# Fitting a nanobody to DsrR

The nanobody covers a surface of the intracellular sulfur oxidation protein DsrR where a helix lies beside several strands and their loops. This surface mixes methionines and phenylalanines with charged side chains.

Target sequence: MFKVTPAAAEQVRNAAKQGGTEGMALRLAAQKHADDTYDYRMGFDEASEDDIRITSKGIEIVMAPEYVPLLDNTTLDFVQLDDGDAQFVFINPDDANYTPPAN

Starting nanobody sequence: EVQLAESGGGLVEPGGSLRLSCAASGRIDYSYRMGWGRQAPGKQRELVATITGFGRAKYVDSVKGRFTISRDNAKNTVYLQMNSLKPEDTAVYYCNAADLLNPPPLEESWGQGTQVTVSS

This is the structural model for those sequences.
Amino acid sequence: MFKVTPAAAEQVRNAAKQGGTEGMALRLAAQKHADDTYDYRMGFDEASEDDIRITSKGIEIVMAPEYVPLLDNTTLDFVQLDDGDAQFVFINPDDANYTPPAN
Amino acid sequence: EVQLAESGGGLVEPGGSLRLSCAASGRIDYSYRMGWGRQAPGKQRELVATITGFGRAKYVDSVKGRFTISRDNAKNTVYLQMNSLKPEDTAVYYCNAADLLNPPPLEESWGQGTQVTVSS
């Protein structure tokens, strides 16, 4: 099941407050390529009737049913990089580009 | 980081229409809120229309029903269709981009603006 970390949930809540999108869900989509790399799309949106809805750490998450299997082993985290910048990362062991954090 | 270039402004009679375009130089992905602000002489700039990465639009009351914002993520372009224009719509119109999810917070980009004048 797709999950968010506490750090990612906090950042999503802060972003919604600052950007005026409180009450909107976090939409997730993914594409798996033939070489087993993944592309992820994420942003605020309103839920649709056909969406699968997930709640993780108090965050309402929506995705079309076709993306559920692609994201089933994925965790969204919010981490500080080596250069000091913070960003969202998708932790997905099924993604050929996945490299576990070394630092 | 994102650079924005507006076009489509001009002089139009009351009741007329204009279509503004905004080209972005960086990729505007699904986390970006795009928008249009305007600044009339002697007034503060105000956002009048915004659109999320998945197409959800919001408008201020003074333009609802007359203005339509749209975006084409494949072309990195945002549009404002302005119908039933009034003299009070006269302003410099600015394209706006803000990433609503990724830090740093409050990182907004504004274009240089395009003049819209509604006059007889």
């Amino acid at each position: 099941m797709f999950k968010v970390t506490p750090a990612a949930a906090e950042q999503v809540r802060n972003a919604a407050k600052q950007g005026g999108t409180e009450g909107m869900a976090l939409r997730l989509a993914a594409q798996k390529h033939a070489d087993d790399t993944y592309d992820y799309r994420m942003g605020f949106d309103e839920a649709s009737e056909d969406d699968i809805r997930i709640t993780s750490k108090g965050i309402e998450i929506v995705m079309a049913p076709e993306y559920v299997p692609l994201l089933d082993n994925t965790t969204l985290d919010f981490v500080q990089l080596d250069d000091g910048d913070a960003q969202f990362v998708f932790i997905n062991p099924d993604d050929a580009n996945y490299t576990p954090p070394a630092n | 980081e994102v650079q924005l270039a507006e076009s489509g402004g001009g002089l139009v009679e009351p009741g007329g229409s204009l279509r503004l375009s905004c080209a972005a130089s960086g990729r505007i992905d699904y986390s970006y809120r795009m928008g249009w602000g305007r600044q009339a002489p002697g007034k503060q700039r105000e956002l009048v229309a915004t659109i999320t990465g998945f197409g959800r639009a919001k408008y201020v009351d003074s333009v609802k029903g007359r203005f339509t914002i749209s975006r084409d993520n494949a072309k990195n372009t945002v549009y404002l269709q302005m119908n039933s224009l009034k003299p009070e719509d006269t302003a410099v119109y600015y394209c706006n981009a803000a990433d609503l999810l990724n830090p740093p917070p409050l990182e907004e980009s504004w274009g240089q603006g395009t003049q819209v004048t509604v006059s007889s």

All structures and binding outcomes here are computed predictions, not measurements. Residues are numbered sequentially along each chain, not by an antibody scheme. Each trial makes substitutions in the binding loops (CDR1 to CDR3) of the best design so far, called the reference, and only substitutions that yield a new reference carry forward.

## Trial 1: Arg33 to Ile, Leu100 to Gln, Leu106 to Pro

Is the predicted effect of these substitutions on affinity positive, negative, or null?

Result: Positive, and this becomes the reference. In CDR1, Ile33 trades arginine's hydrogen bond to the target's Gly19 backbone for nonpolar contact with Met24. In CDR3, Gln100 keeps target Phe44 and adds Thr21, while Pro106 rests against Gln18 and Gly19 where leucine only grazed Gln18. Binder Thr52 and Lys58 also engage target Asp45 and Glu46, respectively. No single substitution can take the credit.

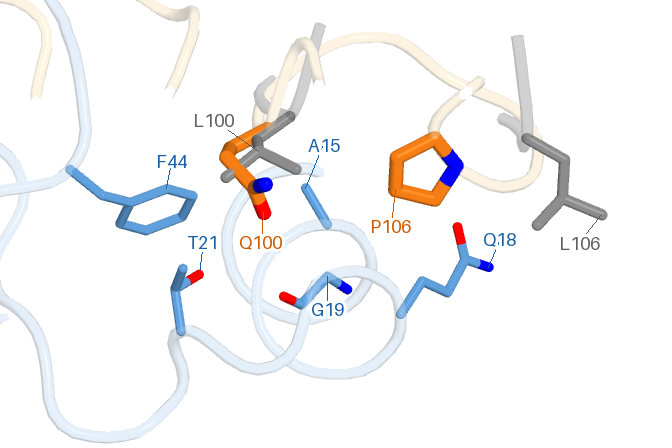
Leu100 to Gln and Leu106 to Pro, with old side chains gray, new ones orange, and target Ala15, Gln18, Gly19, Thr21 and Phe44 blue. Only one of the repeated predictions is pictured each time, with dashes for its possible hydrogen bonds; the text goes by what most predictions agree on, which may be fewer bonds.

## Trial 2: Pro105 to Gly

Is the Pro105 to Gly variant worth pursuing for binding?

Result: Yes, it is predicted to bind better and becomes the reference. Both residues merely brush target Gln18. Glycine's flexibility may help CDR3 settle, and binder Arg56 no longer sits near the like charge of target Arg27, but the local contacts offer no explanation.

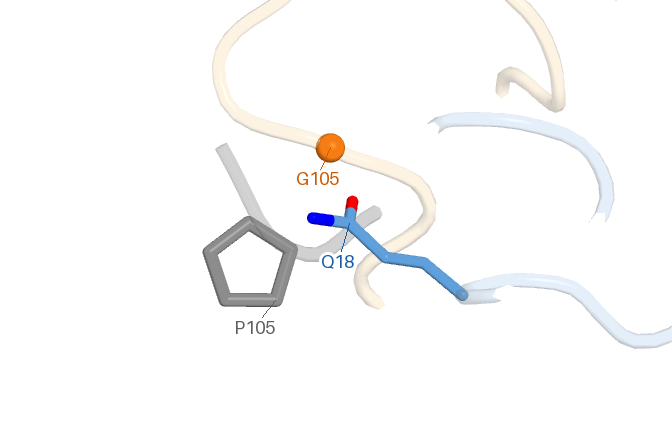
Pro105 to Gly beside target Gln18.

## Trial 3: Ile33 to Arg, Pro106 to Leu

Do these reversions make the binder–target association less stable?

Result: Yes, the modelled association is far less stable. Arg33 loses target Met24, and Leu106 keeps Gln18 but loses Gly19. Binder Thr52 and Lys58 give up contacts with target Asp45 and Glu46, although binder Arg56 gains a salt bridge to Asp45.

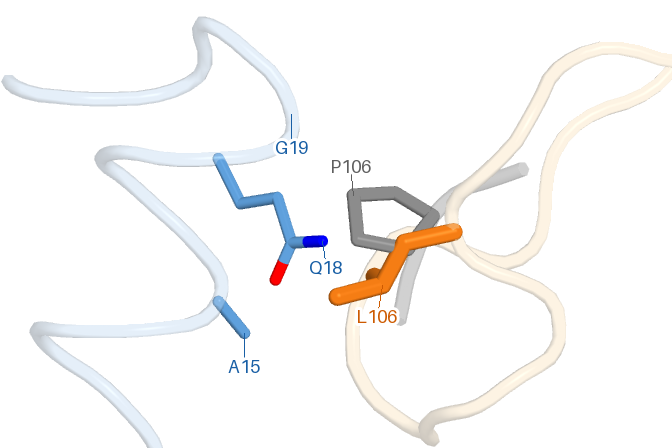
Pro106 to Leu near target Ala15, Gln18 and Gly19.

## Trial 4: Ile33 to Val

Briefly, what does Ile33 to Val do to predicted binding?

Result: It impairs it greatly. Valine, one carbon smaller, has no steady contact with target Met24, and binder Thr52 and Lys58 lose the same contacts as in trial 3. This lone substitution suggests that position 33 needs isoleucine's reach as well as a nonpolar side chain.

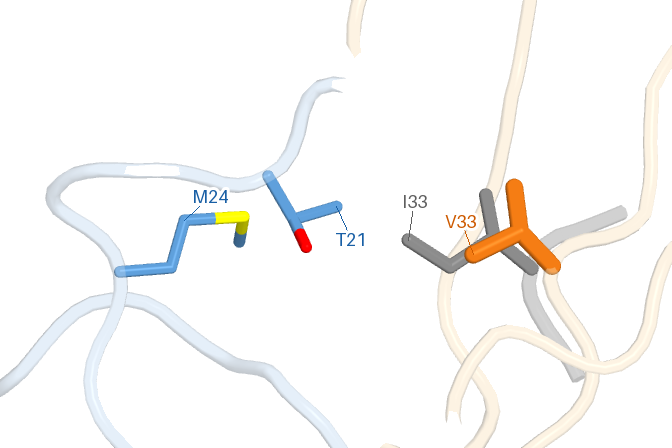
Ile33 to Val with target Thr21 and Met24.

## Trial 5: Tyr30 to Phe, Gly53 to Ser, Leu101 to Gly

How is predicted binding affected by this trio?

Result: Very negatively. The variant cannot be placed reliably, so its contacts are unknown. In the reference, Tyr30 lies against target Arg41, Gly53 has no steady partner, and Leu101 nestles among target Val12, Leu26, Met42, Phe44 and Phe88. Emptying that hydrophobic pocket is a plausible cause.

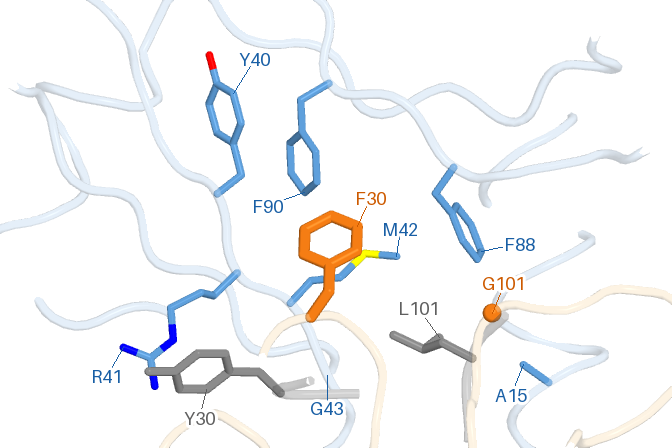
Leu101 to Gly and Tyr30 to Phe, with target residues including Arg41, Met42 and Phe88.

## Trial 6: Ser31 to Ala, Phe54 to Ala

Does this pair raise, lower, or preserve predicted binding?

Result: It lowers it sharply. Ser31 had a backbone-to-backbone hydrogen bond with target Met42, and the Phe54 ring in CDR2 spanned target Arg27, Arg41, Met42, Gly43 and Asp45. The binder now shifts, leaving Ala31 against target Arg41 and Ala54 against Glu46. A methyl group probably cannot replace so broad a ring.

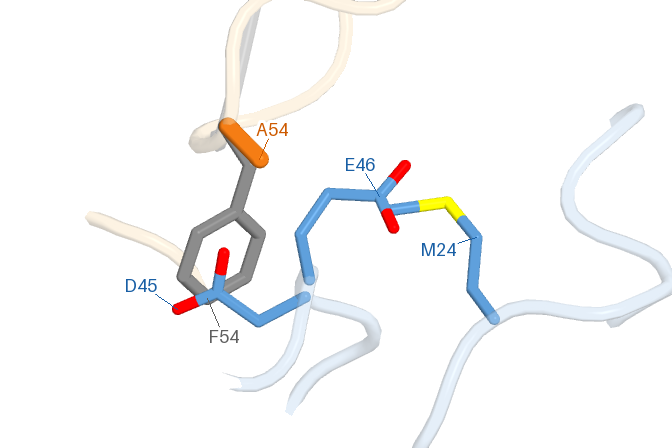
Phe54 to Ala near target Met24, Asp45 and Glu46, with the old binder overlaid on the new pose.

## Trial 7: Tyr30 to Asn, Phe54 to His, Leu101 to Asn

Is the computed effect on affinity positive, negative, or null?

Result: Strongly negative. No dependable arrangement of the complex emerges. Asparagine is near leucine in size, but its amide would be costly to bury between target Met42, Phe44 and Phe88. Replacing both binder rings beside target Arg41 may also contribute.

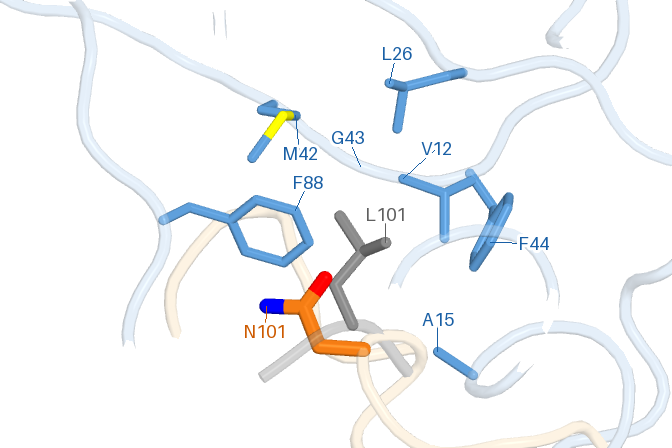
Leu101 to Asn near target Met42, Phe44 and Phe88, with the variant overlaid on the reference pose.

## Trial 8: Tyr30 to Leu, Arg56 to Lys, Leu101 to His

Is this variant worth pursuing for binding?

Result: No, it is predicted to bind far worse, and its placement is uncertain. Lysine preserves the charge of Arg56, which lay against target Glu46. Suspicion falls more on a polar ring in leucine's pocket, or on losing tyrosine beside target Arg41, but neither is tested alone.

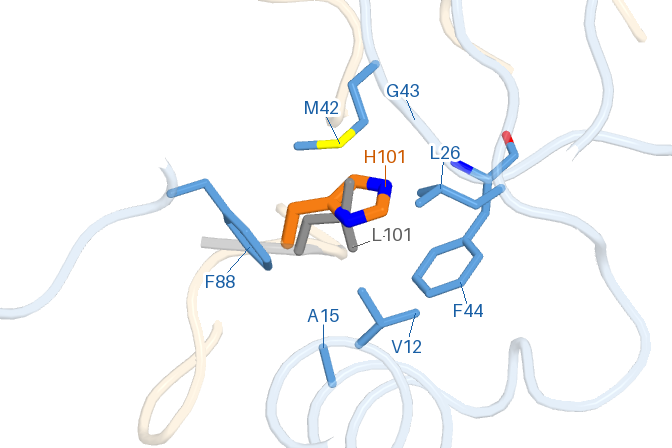
Leu101 to His near target Leu26, Met42, Phe44 and Phe88, with the variant overlaid on the reference pose.

## Trial 9: Ile33 to Gly, Asn102 to Gln

Do these substitutions make the association less stable?

Result: Yes, it is predicted to be less stable. Gly33 has no side chain to reach target Met24, the likely cost. Position 102 stays peripheral, grazing target Gln11 instead of Phe88, and the backbone hydrogen bond to Gln11 passes from binder Leu101 to Pro104.

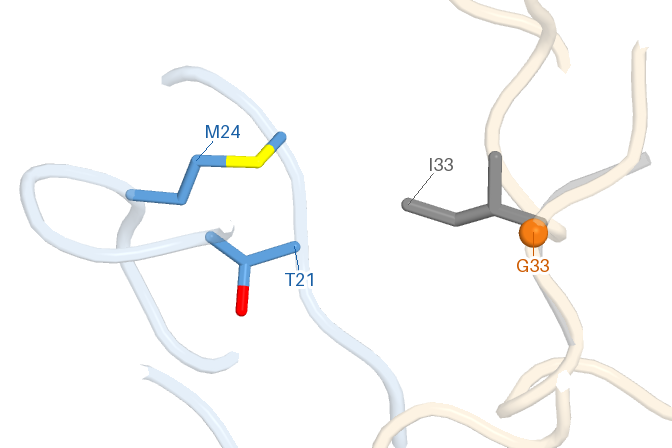
Ile33 to Gly with target Thr21 and Met24.

## Trial 10: Tyr30 to Ser, Gln100 to Asn, Leu101 to Phe

In brief, what happens to predicted binding?

Result: It is badly impaired. Ser30 keeps target Arg41 and hydrogen-bonds to the Met42 backbone, while Asn100 swaps target Thr21 for Ala15. Phe101 occupies the pocket without the backbone bond to target Gln11. Binder Pro103 and Pro106 lose target Phe78 and Gly19, respectively, suggesting that the larger ring displaces CDR3.

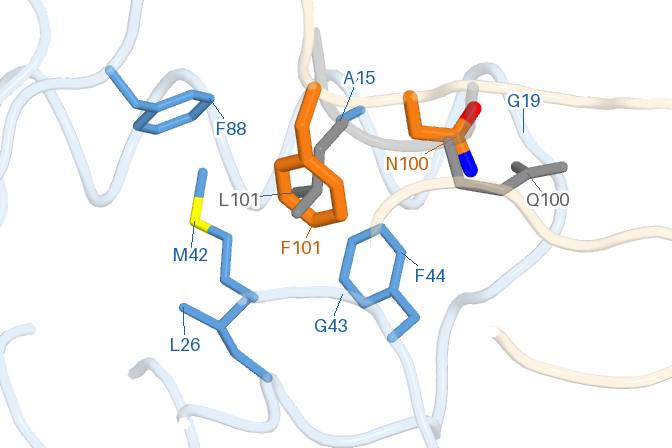
Leu101 to Phe and Gln100 to Asn among target Ala15, Met42, Phe44 and Phe88.

## Trial 11: Gln100 to His, Asn102 to Ala

How does this pair affect predicted binding?

Result: Positively, giving a new reference. His100 keeps target Thr21 and Phe44 and adds Gly19, while Ala102 gives up a marginal touch on Phe88. Binder Pro106 gains target Ala15, Leu101 loses target Leu26, and Pro104 takes over the bond to target Gln11. Similar shifts occur in trial 9, so they do not guarantee a gain.

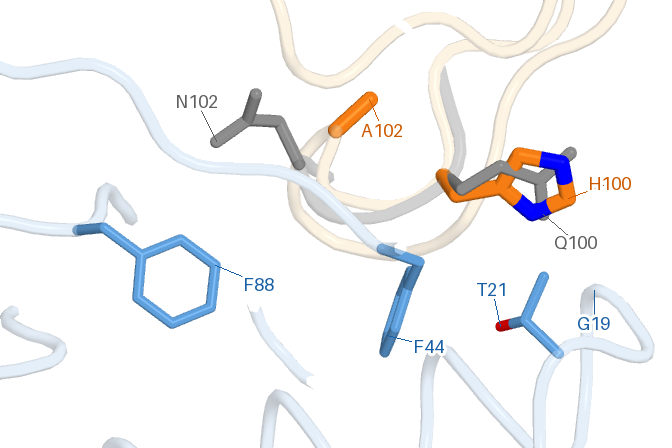
Gln100 to His and Asn102 to Ala with target Gly19, Thr21, Phe44 and Phe88.

## Trial 12: Tyr30 to His, Phe54 to Ile, Leu101 to Met

Is this combination expected to raise, lower, or preserve binding?

Result: Lower it, by a wide margin. The modelled complex is too uncertain to read. Binder positions 54 and 101, both previously touching target Met42, remain hydrophobic, which hints that shape matters too, though His30 could share the blame.

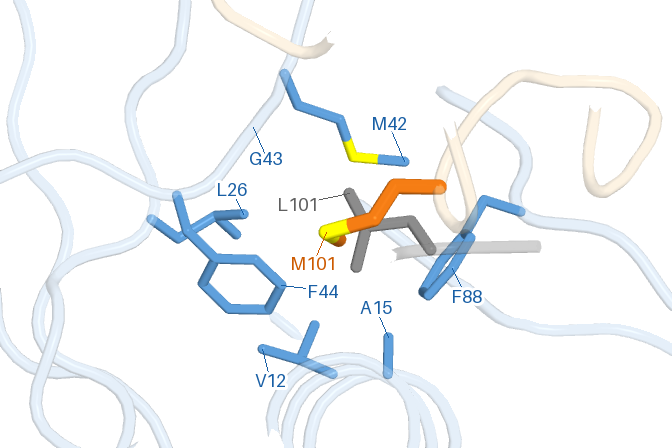
Leu101 to Met among target Leu26, Met42, Phe44 and Phe88.

## Trial 13: Arg56 to Thr, His100 to Gln, Glu107 to Ser

Is the modelled effect on affinity positive, negative, or null?

Result: Positive, and all three enter the reference. Thr56 stays against target Glu46 and hydrogen-bonds to Asp45, where arginine bonded to Ser48. A short hydroxyl side chain plausibly suits this acidic patch. Gln100 gives up target Gly19, and position 107 has no steady contact before or after, so the source of the gain remains open.

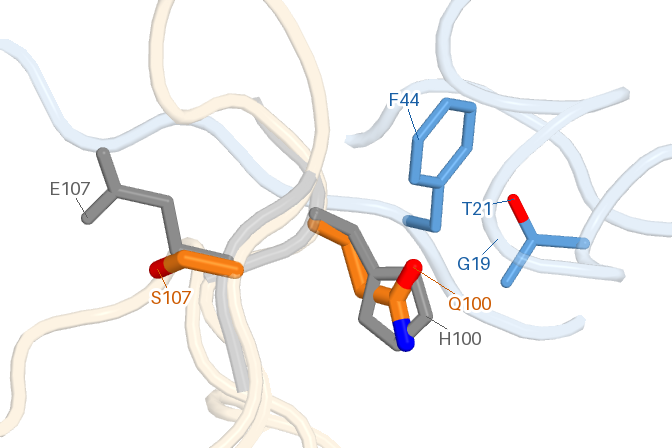
His100 to Gln and Glu107 to Ser with target Gly19, Thr21 and Phe44.

## Trial 14: Tyr30 to Pro, Ser31 to Thr, Ile33 to Thr

Is this CDR1 variant worth pursuing for binding?

Result: No, its predicted binding is much weaker. Pro30 still meets target Arg41, and Thr31 keeps the backbone bond to Met42 while adding contact with it. Thr33 loses target Met24, echoing the other replacements of Ile33, though proline could also strain the loop.

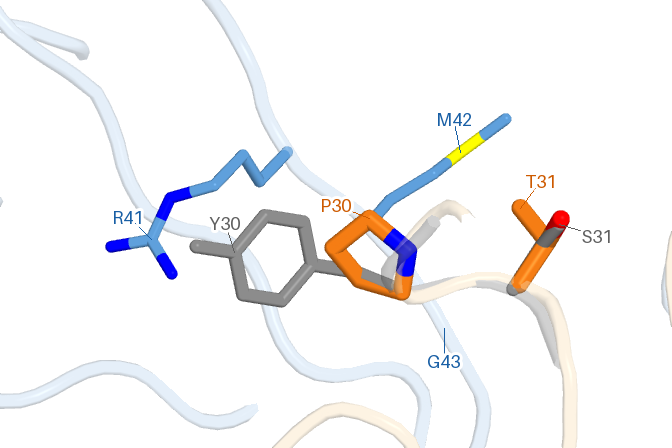
Tyr30 to Pro and Ser31 to Thr along target Arg41, Met42 and Gly43.

## Trial 15: Ser31 to Asp, Leu101 to Val, Gly105 to Asp

Does this set make the association less stable?

Result: Yes, computed stability falls steeply. Asp31 loses the backbone bond to target Met42, and the shorter Val101 reaches Phe44 and Phe88 but no longer Met42. Asp105, like glycine, only skims the target helix. Loosening two holds on Met42 may explain the fall.

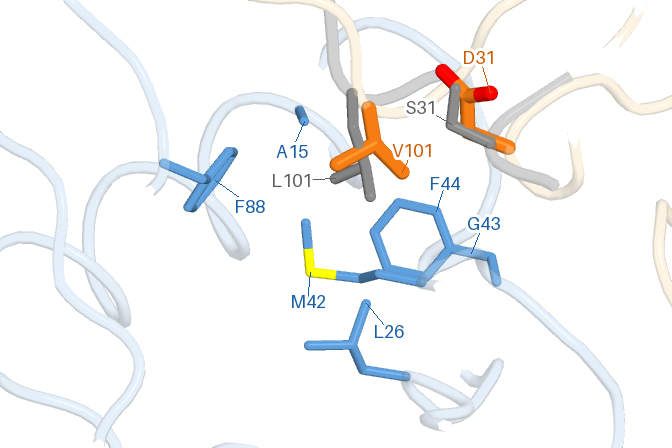
Leu101 to Val and Ser31 to Asp near target Met42, Gly43, Phe44 and Phe88.

## Trial 16: Ser31 to Asn, Gln100 to Val

Briefly, what does this pair do to predicted binding?

Result: It impairs it. Val100 retains target Thr21 and Phe44, but Asn31 loses the backbone bond to Met42, and binder Ile33 parts from target Met24. These losses point toward CDR1, where asparagine may fit poorly against the target strand.

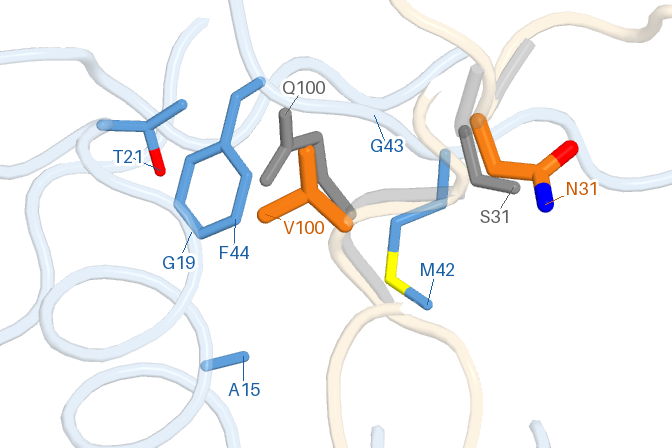
Gln100 to Val and Ser31 to Asn near target Thr21, Met42 and Phe44.

## Trial 17: Lys58 to Leu, Leu101 to Phe, Gly105 to Ala

How is modelled binding affected by these substitutions?

Result: Very negatively. Leu58 cannot form lysine's salt bridge to target Glu46, and Ala105 remains peripheral. Phe101 touches more of the pocket than leucine, yet binder Ile33, Phe54 and Gln100 lose target Met24, Arg41 and Thr21, respectively. As in trial 10, extra bulk may unseat other contacts.

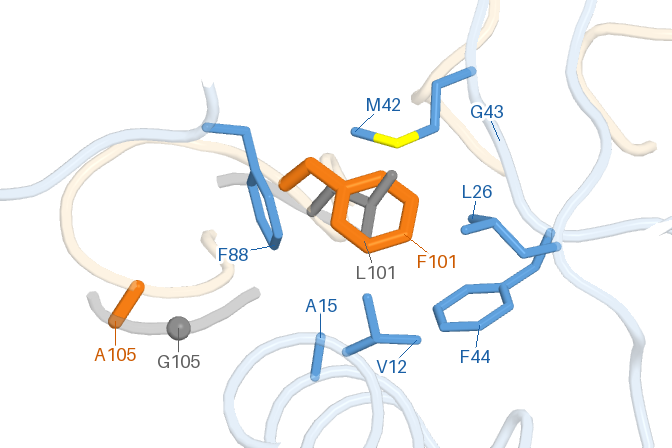
Leu101 to Phe and Gly105 to Ala with target Val12, Ala15, Leu26, Met42, Phe44 and Phe88.

## Trial 18: Ser31 to Asp, Phe54 to Leu, Pro106 to Val

Does this trio raise, lower, or preserve predicted binding?

Result: It lowers it greatly, leaving no trustworthy placement. All three loops change at contact points: Ser31 bonded to target Met42, Phe54 covered the adjoining strand surface, and Pro106 lay along the target helix. Their separate effects cannot be untangled.

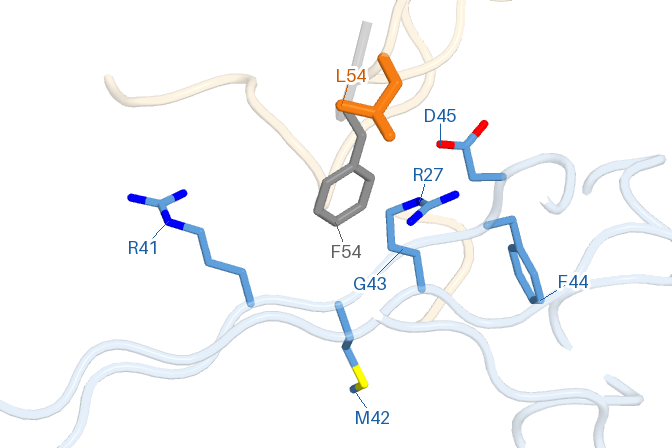
Phe54 to Leu near target Arg27, Arg41, Gly43 and Asp45.

## Trial 19: Tyr30 to Leu, Phe54 to Ile, Lys58 to Arg

Is the expected effect on affinity positive, negative, or null?

Result: Strongly negative. Leu30 adds target Arg27 and Met42, and Arg58 keeps the salt bridge to Glu46. Ile54 gains a backbone bond to target Asp45 but loses Arg41, Met42 and Gly43, suggesting that a flat ring fits better. Binder Thr56 also loses its bond to Asp45, and the binder's own Arg27 nears the like charge of target Arg41.

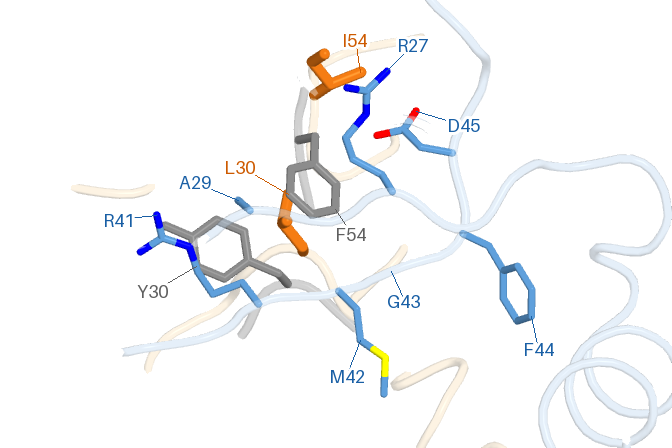
Phe54 to Ile and Tyr30 to Leu with target Arg27, Arg41, Met42, Gly43 and Asp45.

## What DsrR wants from a binder

The best design comes from trial 13 and is predicted to bind far better than the start, with a confidently modelled interface. It carries Arg33 to Ile, Arg56 to Thr, Leu100 to Gln, Asn102 to Ala, Pro105 to Gly, Leu106 to Pro and Glu107 to Ser.

Final sequence: EVQLAESGGGLVEPGGSLRLSCAASGRIDYSYIMGWGRQAPGKQRELVATITGFGTAKYVDSVKGRFTISRDNAKNTVYLQMNSLKPEDTAVYYCNAADQLAPPGPSESWGQGTQVTVSS

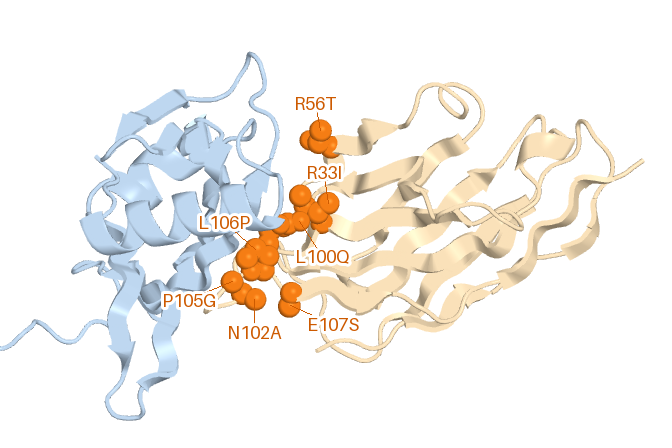
The final complex, with the target pale blue, the binder pale orange and side chains that differ from the start as orange spheres.

The predictions favor three hydrophobic anchors: Ile33 reaching target Met24, the Phe54 ring lying across target Arg41 to Gly43, and Leu101 between target Met42, Phe44 and Phe88. Only Ile33 is tested alone, so the other two are inferred from combined substitutions.

Around these, they favor a small Ser31 whose backbone pairs with target Met42, Tyr30 beside target Arg41, hydroxyl-bearing Thr52 and Thr56 at target Asp45, and a positive Lys58 at target Glu46. In CDR3, glutamine or histidine at 100 covers target Thr21 and Phe44, Pro103 meets target Phe78 and Ala86, and Pro104 and Pro106 engage the helix with a flexible Gly105 between them.

The predictions argue against shortening Ile33, replacing the Phe54 ring, putting aspartate or asparagine at binder position 31, or making Leu101 smaller, bulkier or polar. They favor side chains that let all three loops sit on the target together, even over ones that make more contact locally.